# Designing a minibinder for a bacterial signal peptidase

The target is a signal peptidase of the peptidase S26 family, from Enterobacterales.

Target sequence: MYFKSYPASYTKNDTVLVCLDDEIARWSVDHHIIAGGLGCRQSAPLLKKIVATEGDRVTVTHKGIVVNDVLVPNTAPIARKIKQWNIIDREILLKPTEYIVVANQNNLSFDSRYFGVVTDRNITAKIRPFYLFD

Starting binder sequence: MKEVIPYIFYDDDGNPIIAAKSKEEFSESEILEAVKQLKDLARENGLNPDEYAVFLGEDEKTGEYLVILRLKPEFRRKR

Computed backbone of the complex, before any changes:
Amino acid sequence: MYFKSYPASYTKNDTVLVCLDDEIARWSVDHHIIAGGLGCRQSAPLLKKIVATEGDRVTVTHKGIVVNDVLVPNTAPIARKIKQWNIIDREILLKPTEYIVVANQNNLSFDSRYFGVVTDRNITAKIRPFYLFD
Amino acid sequence: MKEVIPYIFYDDDGNPIIAAKSKEEFSESEILEAVKQLKDLARENGLNPDEYAVFLGEDEKTGEYLVILRLKPEFRRKR
């Protein structure tokens, strides 16, 4: 008999909802970095894309998030007012359940460039399109 | 009718996202009903439901399910 508490498995380019750890979320709401509200314990959820998973090599430089020696576009940590959490200032190897998430359609997003690694405990849903016919 | 609470949150560009969460899996008819409720909430908040596409979400760890309205790509604002 299996119990339902298996670790979740996400892949690169999955679109996910993220709830940050309570300390980070509360600070971020108090400083108007993210919205309060429903969805997470301390905040609204964040909509992000996974760009690195278990086994990837990751660092964050002044030019942005680098995954396996490839720069992820539009990820430079240019916002001076944002507290940096869990800084990735030298290359790490992602462990099981560890992910890097971004919203890199522009260069001002609050994502892993500032808060570092998230885990499967932080990811509360993988979302996908649903097509209605008729 | 499932016990769900709809809510609105925003992506990093400030685009509204409208969601309903359930601890139970949605049947197809329940998805359609949730979508109708989310579109009604969108209208109540001055949003145009025709600009939104439907997404589904699942937290594999907890078994919780989501029905989501997200702006179609052509209606999303850029910063």

All structures and outcomes here are computed predictions, and none has been confirmed by experiment.

## The binder's sheet and its loops

Q: The binder's Ile17, in strand 2, rests against target Leu47. What does Ile17Val do to the starting design?

A: Predicted binding is greatly reduced, so the change is dropped. Valine, one carbon shorter, hardly reaches Leu47, and hydrogen bonds from binder Asp12 and Asp13 shift or disappear. This hydrophobic contact probably needs isoleucine's reach.

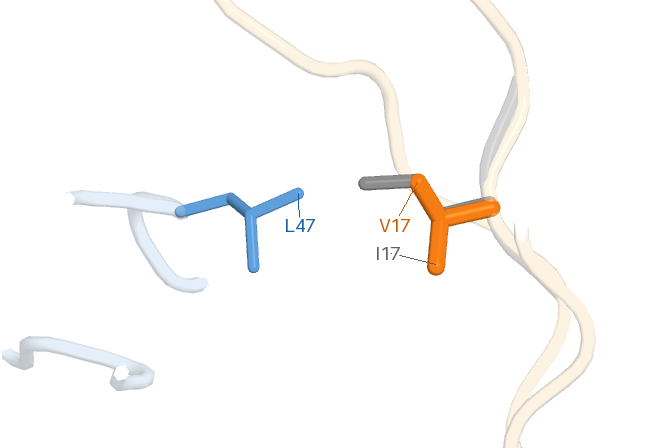
Ile17Val beside target Leu47, with the old side chain gray, the new one orange and the target blue. In every panel, a dashed line is a polar contact in that particular model; the text counts only contacts that most of the models share.

Q: Binder Gly57, in strand 3, only grazes target Lys126 and Ile127, while Glu30 and Lys39 in helix 1 make no lasting contact. How does Glu30Asp/Lys39Arg/Gly57Ala fare?

A: It is a poorer predicted binder, and the starting design stands. Ala57 meets target Ile127 and binder Glu60 gains hydrogen bonds, but binder Glu58 loses its backbone bond to target Lys126. These mixed effects identify no single cause.

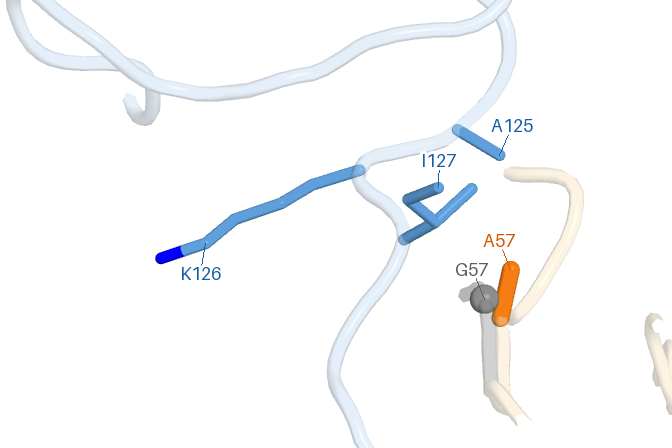
Gly57Ala with target Ala125, Lys126 and Ile127.

Q: Binder Phe9, in strand 1, lies against target Leu17 and Pro45. Its loop residue Lys61 hydrogen-bonds to the target backbone at Asp120 and Ile123, and its Gln37 has no stable partner. What follows from Phe9Lys/Gln37Lys/Lys61Asp?

A: A large predicted loss follows, and the binder cannot be placed reliably. A charge on a hydrophobic patch, or an acid near target Asp120, could be responsible.

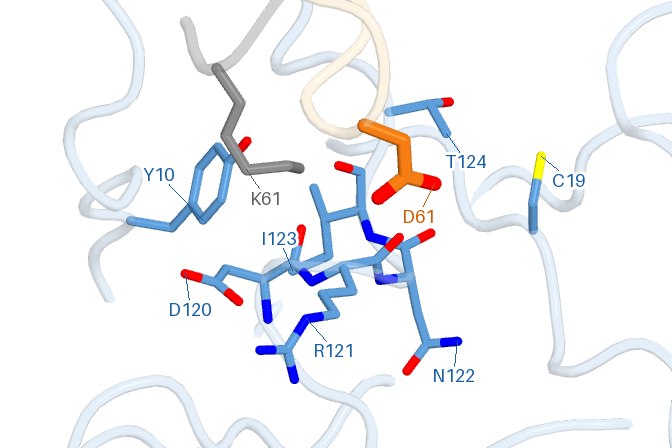
Lys61Asp, laid onto the earlier design's pose, near target Asp120, Arg121 and Ile123.

Q: Binder Glu51 has no regular contact, Gly57 skims target Lys126 and Ile127, and loop residue Glu60 brushes target Ala8 and Ser9. What about Glu51Lys/Gly57Ala/Glu60Lys?

A: Predicted binding is improved, making this the best design so far. Ala57 sets its methyl group against target Ile127, while Lys60 hydrogen-bonds to target Tyr10 and pairs backbones with target Thr124. Similar contacts appear in the poorer design containing Gly57Ala, so they alone do not explain the gain.

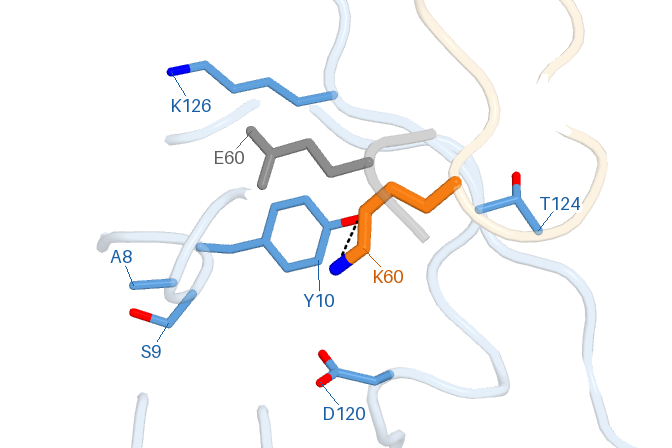
Glu60Lys with target Tyr10, Asp120 and Thr124.

## Strand 3 and its neighbours

Q: In the binder's strand 3, Phe55 covers target Ile127, Arg128 and Pro129, and Asp59 touches target Thr124. How does Phe55Ile/Asp59His compare with the best design so far?

A: It is a much poorer predicted binder, with no dependable placement. Isoleucine may be unable to replace the broad aromatic ring, though His59 could also contribute.

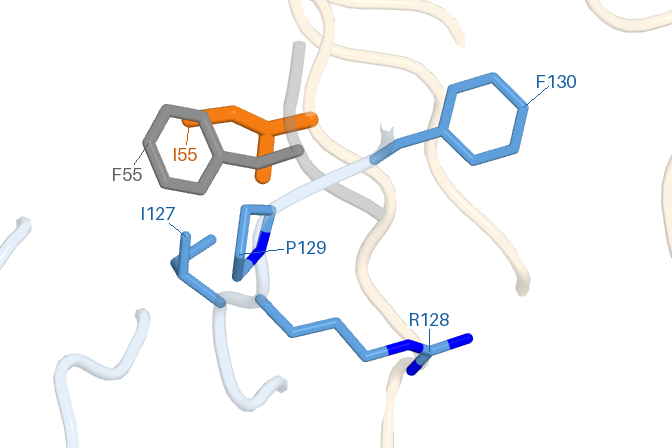
Phe55Ile against target Ile127, Arg128 and Pro129.

Q: Binder Ile31 contacts target Phe130, Ala57 contacts target Ile127, and Leu66 in strand 4 just reaches target Leu17. What does Ile31Met/Ala57Glu/Leu66Val do?

A: Predicted binding is sharply reduced, and the arrangement of the complex becomes uncertain. One plausible cause is the cost of burying glutamate's charge against Ile127.

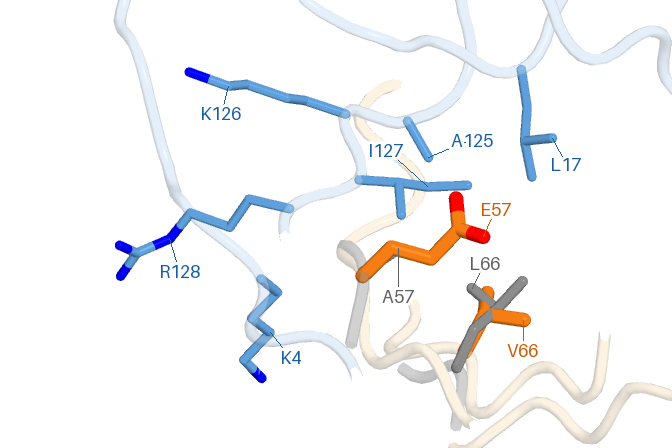
Ala57Glu and Leu66Val near target Leu17, Ala125 and Ile127.

Q: Binder Ile31 and Leu56 both lean on target Phe130, Leu56 pairs backbones with target Arg128, and Lys60 bonds to target Tyr10 and Thr124. What comes of Ile31Arg/Leu56Ala/Lys60Leu?

A: The predicted loss is large, with no trustworthy pose. Adding a charge and shortening a side chain probably spoils the hydrophobic cover over Phe130, and leucine at 60 offers no side-chain hydrogen bond.

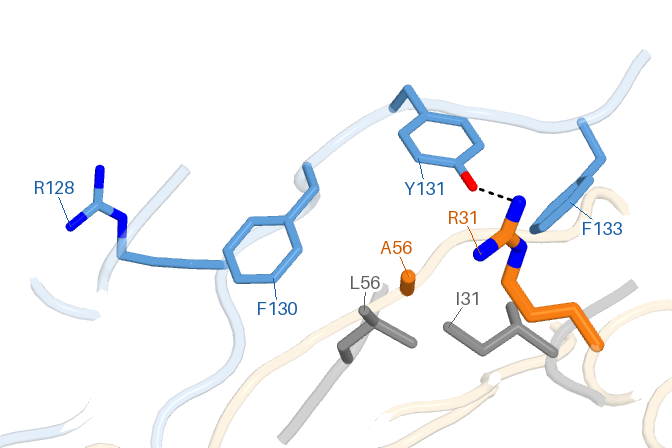
Leu56Ala and Ile31Arg around target Arg128 and Phe130.

Q: Binder Arg70, in strand 4, lies along target Leu47. What is the effect of Arg70Gln?

A: This change alone makes a much poorer predicted binder whose position is unresolved. Arginine's long hydrocarbon stem may cover Leu47 in a way glutamine cannot, and its charge may matter too.

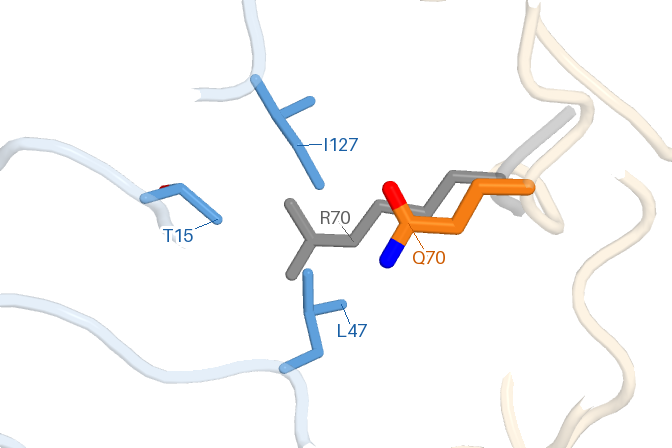
Arg70Gln with target Thr15, Leu47 and Ile127.

Q: Binder Leu32 grazes target Leu132, Val54 meets target Phe130 through both backbone and side chain, and Lys60 bonds to target Tyr10 and Thr124. How does Leu32Pro/Val54Ala/Lys60Tyr fare?

A: Predicted binding is greatly reduced, and no clear pose emerges. Proline may distort helix 1, alanine offers Phe130 less surface, and tyrosine may fit the loop badly, but their effects cannot be separated.

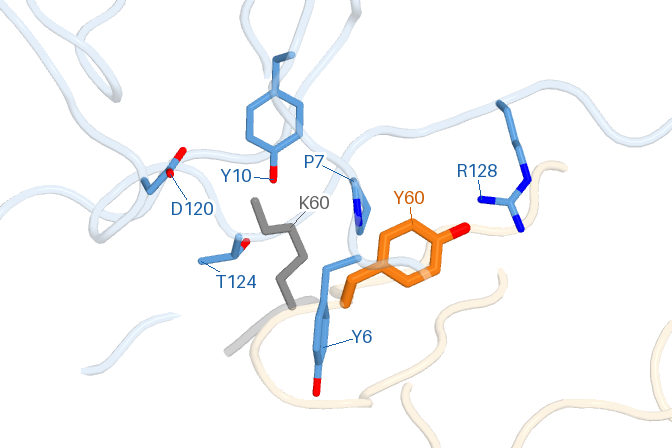
Lys60Tyr, laid onto the earlier design's pose, near target Tyr10, Asp120 and Thr124.

Q: Binder Ile31 reaches from helix 1 to target Phe130. What does Ile31Met do by itself?

A: It brings a predicted loss. Met31 still touches Phe130 and binder Leu32 regains target Leu132, so the contacts give no clear reason. The loss is milder than with Ile31Met/Ala57Glu/Leu66Val, suggesting that at least one of those other changes adds harm.

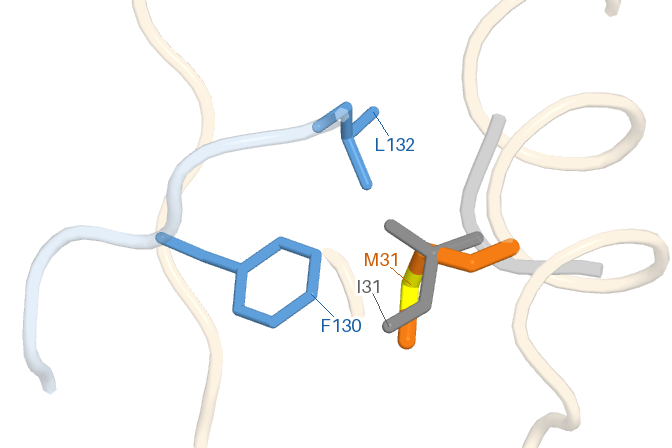
Ile31Met beside target Phe130 and Leu132.

## Around the target's N-terminal segment

Q: Binder Glu58 lightly touches target Thr124 and Ala125, and Lys61 now rests on target Arg121. What happens with Glu58His/Lys61Asn?

A: The design is a better predicted binder, and both changes are kept. His58 adds faint contacts with target Lys4, Ser5 and Tyr6, Asn61 skims target Arg121 and Thr124, and binder Lys60 gains a hydrogen bond to the backbone of target Asp120. That bond, or removing a positive charge beside Arg121, may help.

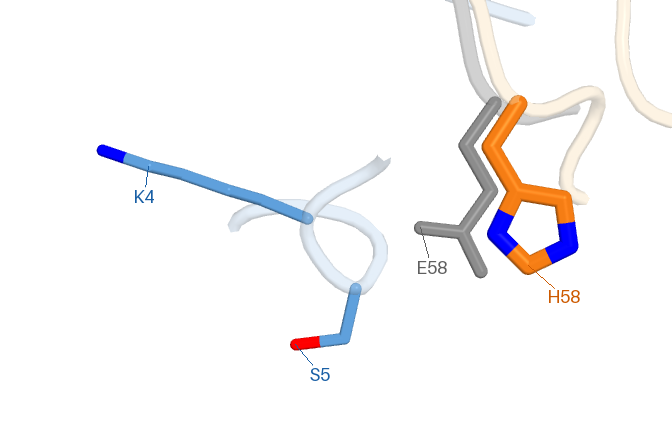
Glu58His near target Lys4 and Ser5.

Q: Binder Glu28, in helix 1, touches and hydrogen-bonds to target Tyr2. What does Glu28Leu do?

A: Predicted binding is essentially unchanged, and Glu28 stays. Leucine keeps the packing without the hydrogen bond, so either that bond adds little or hydrophobic contact makes up for it.

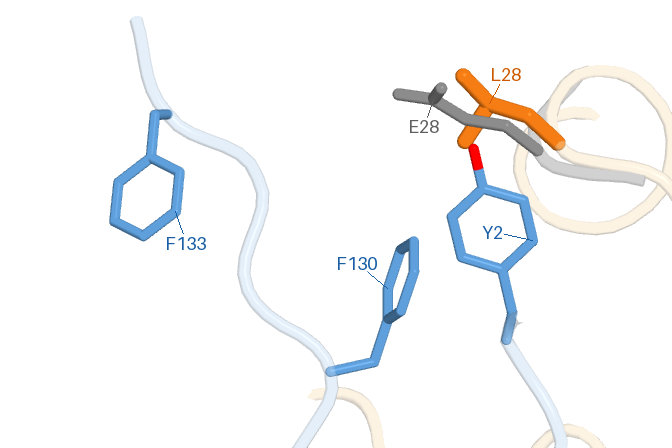
Glu28Leu with target Tyr2, Phe130 and Phe133.

Q: Binder Tyr65, in strand 4, sits against target Phe3. How does Tyr65Val compare?

A: Predicted binding is reduced. Val65 has no lasting contact, and binder Glu25 and Phe26 also let go of Phe3. The tyrosine ring likely helps hold a cluster together around that target residue.

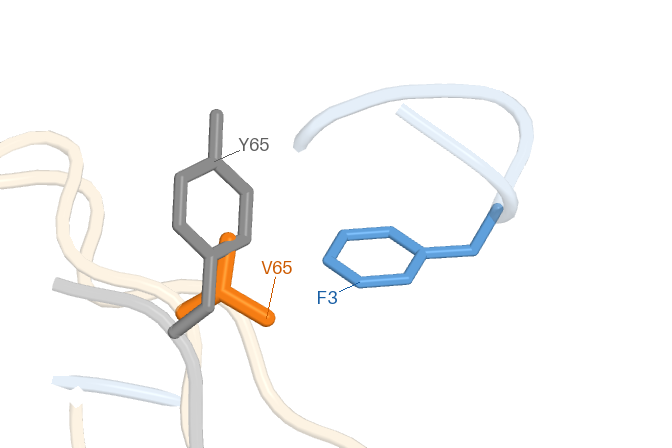
Tyr65Val beside target Phe3.

## Across the sheet, from strand 1 to strand 4

Q: Binder Phe9 contacts target Leu17 and Pro45. What follows when Phe9Tyr adds a hydroxyl group?

A: There is a predicted gain, and Tyr9 joins the best design so far. The ring now lies against target Leu38 and Ala44, while binder Asp12 trades packing with target Ala103 and Ser109 for Ile33, Leu46 and Phe110. No hydrogen bond from the hydroxyl to the target appears, so repacking is the likelier explanation.

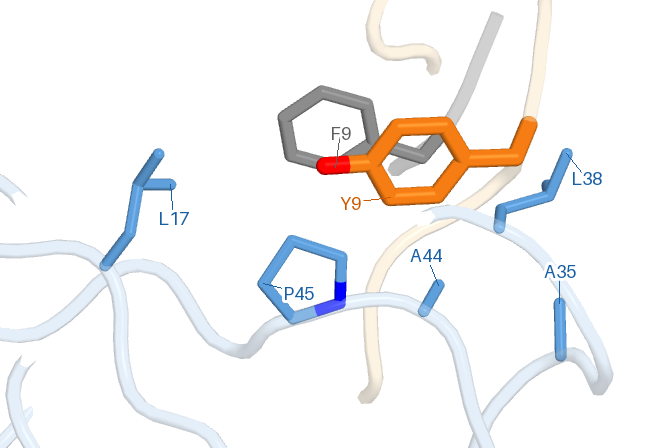
Phe9Tyr among target Leu17, Leu38, Ala44 and Pro45.

Q: Binder Lys60 touches target Tyr6 and bonds to the backbones of target Asp120 and Thr124, while Leu66 brushes target Phe3 and Leu17. What does Lys60Arg/Leu66Gln do?

A: It gives a much poorer predicted binder. Arg60 meets target Tyr10 and forms a salt bridge with Asp120, but both backbone bonds vanish and binder Tyr9 leaves target Leu38. Gln66 keeps only slight contacts. The salt bridge may be a poor trade, or glutamine may unsettle the binder's own packing.

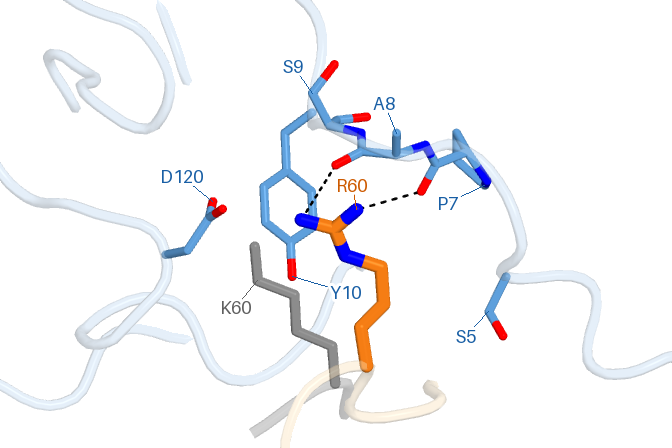
Lys60Arg, with the old binder laid onto the new pose, near target Tyr10 and Asp120.

Q: Binder Leu32 touches target Phe130, Leu56 nestles among target Tyr2, Phe3 and Phe130, and Asp59 hydrogen-bonds to target Thr124. How does Leu32Met/Leu56Met/Asp59Pro fare?

A: Predicted binding is about the same, and the changes are not adopted. Met56 keeps the backbone bond to target Arg128 but loses the aromatic contacts, and Met32 only grazes target Leu132. Pro59 meeting target Ala125, and new hydrogen bonds from binder Asn61 and Arg79, may compensate.

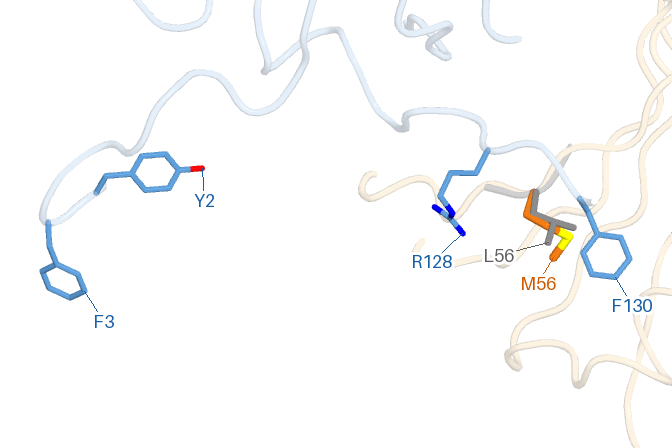
Leu56Met with target Tyr2, Phe3, Arg128 and Phe130.

Q: Binder Tyr9 rests on target Leu38 and Ala44, Leu56 on target Tyr2, Phe3 and Phe130, and Ala57 on target Ile127. What results from Tyr9Phe/Leu56Phe/Ala57Val?

A: A large predicted loss results, leaving the binder's placement in doubt. Phe9 undoes an earlier gain but is compatible with a defined pose in previous designs, so crowding by the bulkier residues at 56 and 57 is a reasonable suspicion.

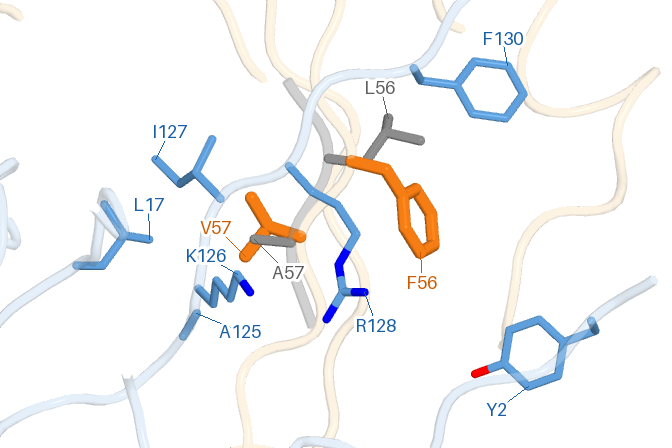
Leu56Phe and Ala57Val near target Tyr2, Ile127 and Phe130.

Q: Binder Tyr9 contacts target Leu38 and Ala44, Val35 has no regular partner, and His58 skims target Phe3, Tyr6, Thr124 and Ala125. What about Tyr9Arg/Val35Ile/His58Glu?

A: Predicted binding is strongly reduced, without a reliable pose. Earlier designs dock with Glu58, so suspicion falls more on Arg9, which, like Lys9 before it, brings charge to a hydrophobic patch. Neither is tested alone.

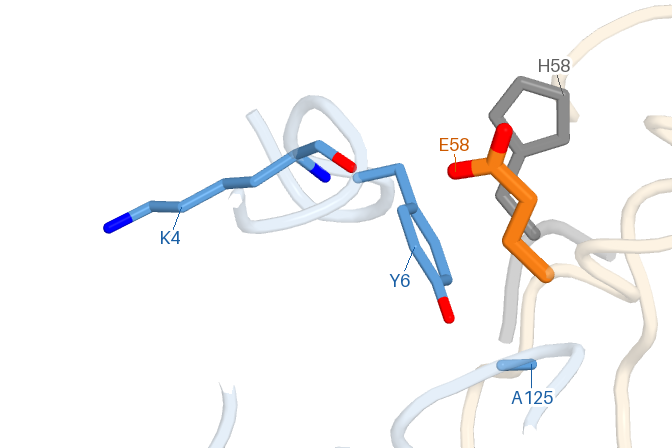
His58Glu, laid onto the earlier design's pose, near target Lys4, Tyr6 and Ala125.

Q: Binder Leu56 sits among target Tyr2, Phe3 and Phe130, Ala57 meets target Ile127, and Leu66 just reaches target Phe3 and Leu17. What does Leu56Arg/Ala57Leu/Leu66Ile do?

A: The design is a far poorer predicted binder, and its pose shifts. Arg56 keeps only the backbone bond to target Arg128, Leu57 spreads over target Leu17, Ala125 and Ile127, and Ile66 has no lasting contact. Binder Tyr9 and Asp12 lose packing too. Charge at 56 or bulk at 57 may push the sheet out of position.

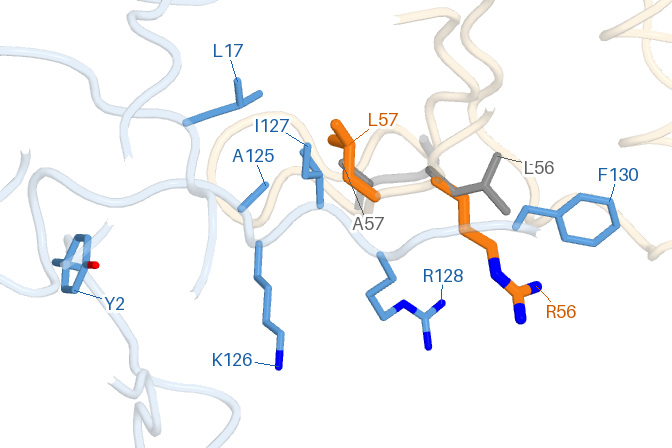
Leu56Arg and Ala57Leu with target Leu17, Ile127, Arg128 and Phe130.

## The interface as a whole

The best design overall carries Phe9Tyr/Glu51Lys/Gly57Ala/Glu58His/Glu60Lys/Lys61Asn. It is a far better predicted binder than the starting design, and its interface is modelled with confidence.

Final binder sequence: MKEVIPYIYYDDDGNPIIAAKSKEEFSESEILEAVKQLKDLARENGLNPDKYAVFLAHDKNTGEYLVILRLKPEFRRKR

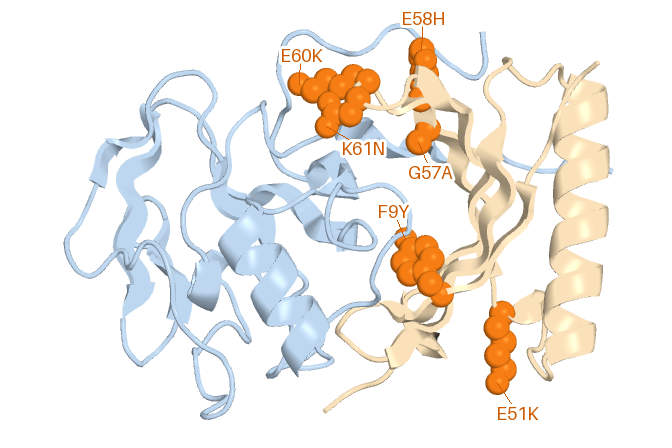
The final complex, with the target pale blue, the binder pale orange and side chains that differ from the start as orange spheres.

The predictions favor a binder that pairs with the target's backbone, joining binder Val54, Leu56 and Lys60 to target Phe130, Arg128 and Thr124, respectively. Along this stretch they favor an aromatic ring at 55, leucine or possibly methionine at 56, a small alanine at 57 and lysine at 60, with His58 and Asn61 as a pair. These preferences are inferred from combined changes.

Single changes give firmer support for binder Tyr9 against target Leu38 and Ala44, binder Ile17 and Arg70 against target Leu47, binder Ile31 against target Phe130, and binder Tyr65 against target Phe3. Binder position 28 accepts glutamate or leucine. Binder Asp12 forms a salt bridge with target Lys48 in both the starting and final designs, though it is never varied.

The predictions argue against shortening the side chains that reach target Leu47 and Phe3. More tentatively, they discourage charge at binder positions 9, 31, 56 and 57, extra bulk at 57, and proline within helix 1.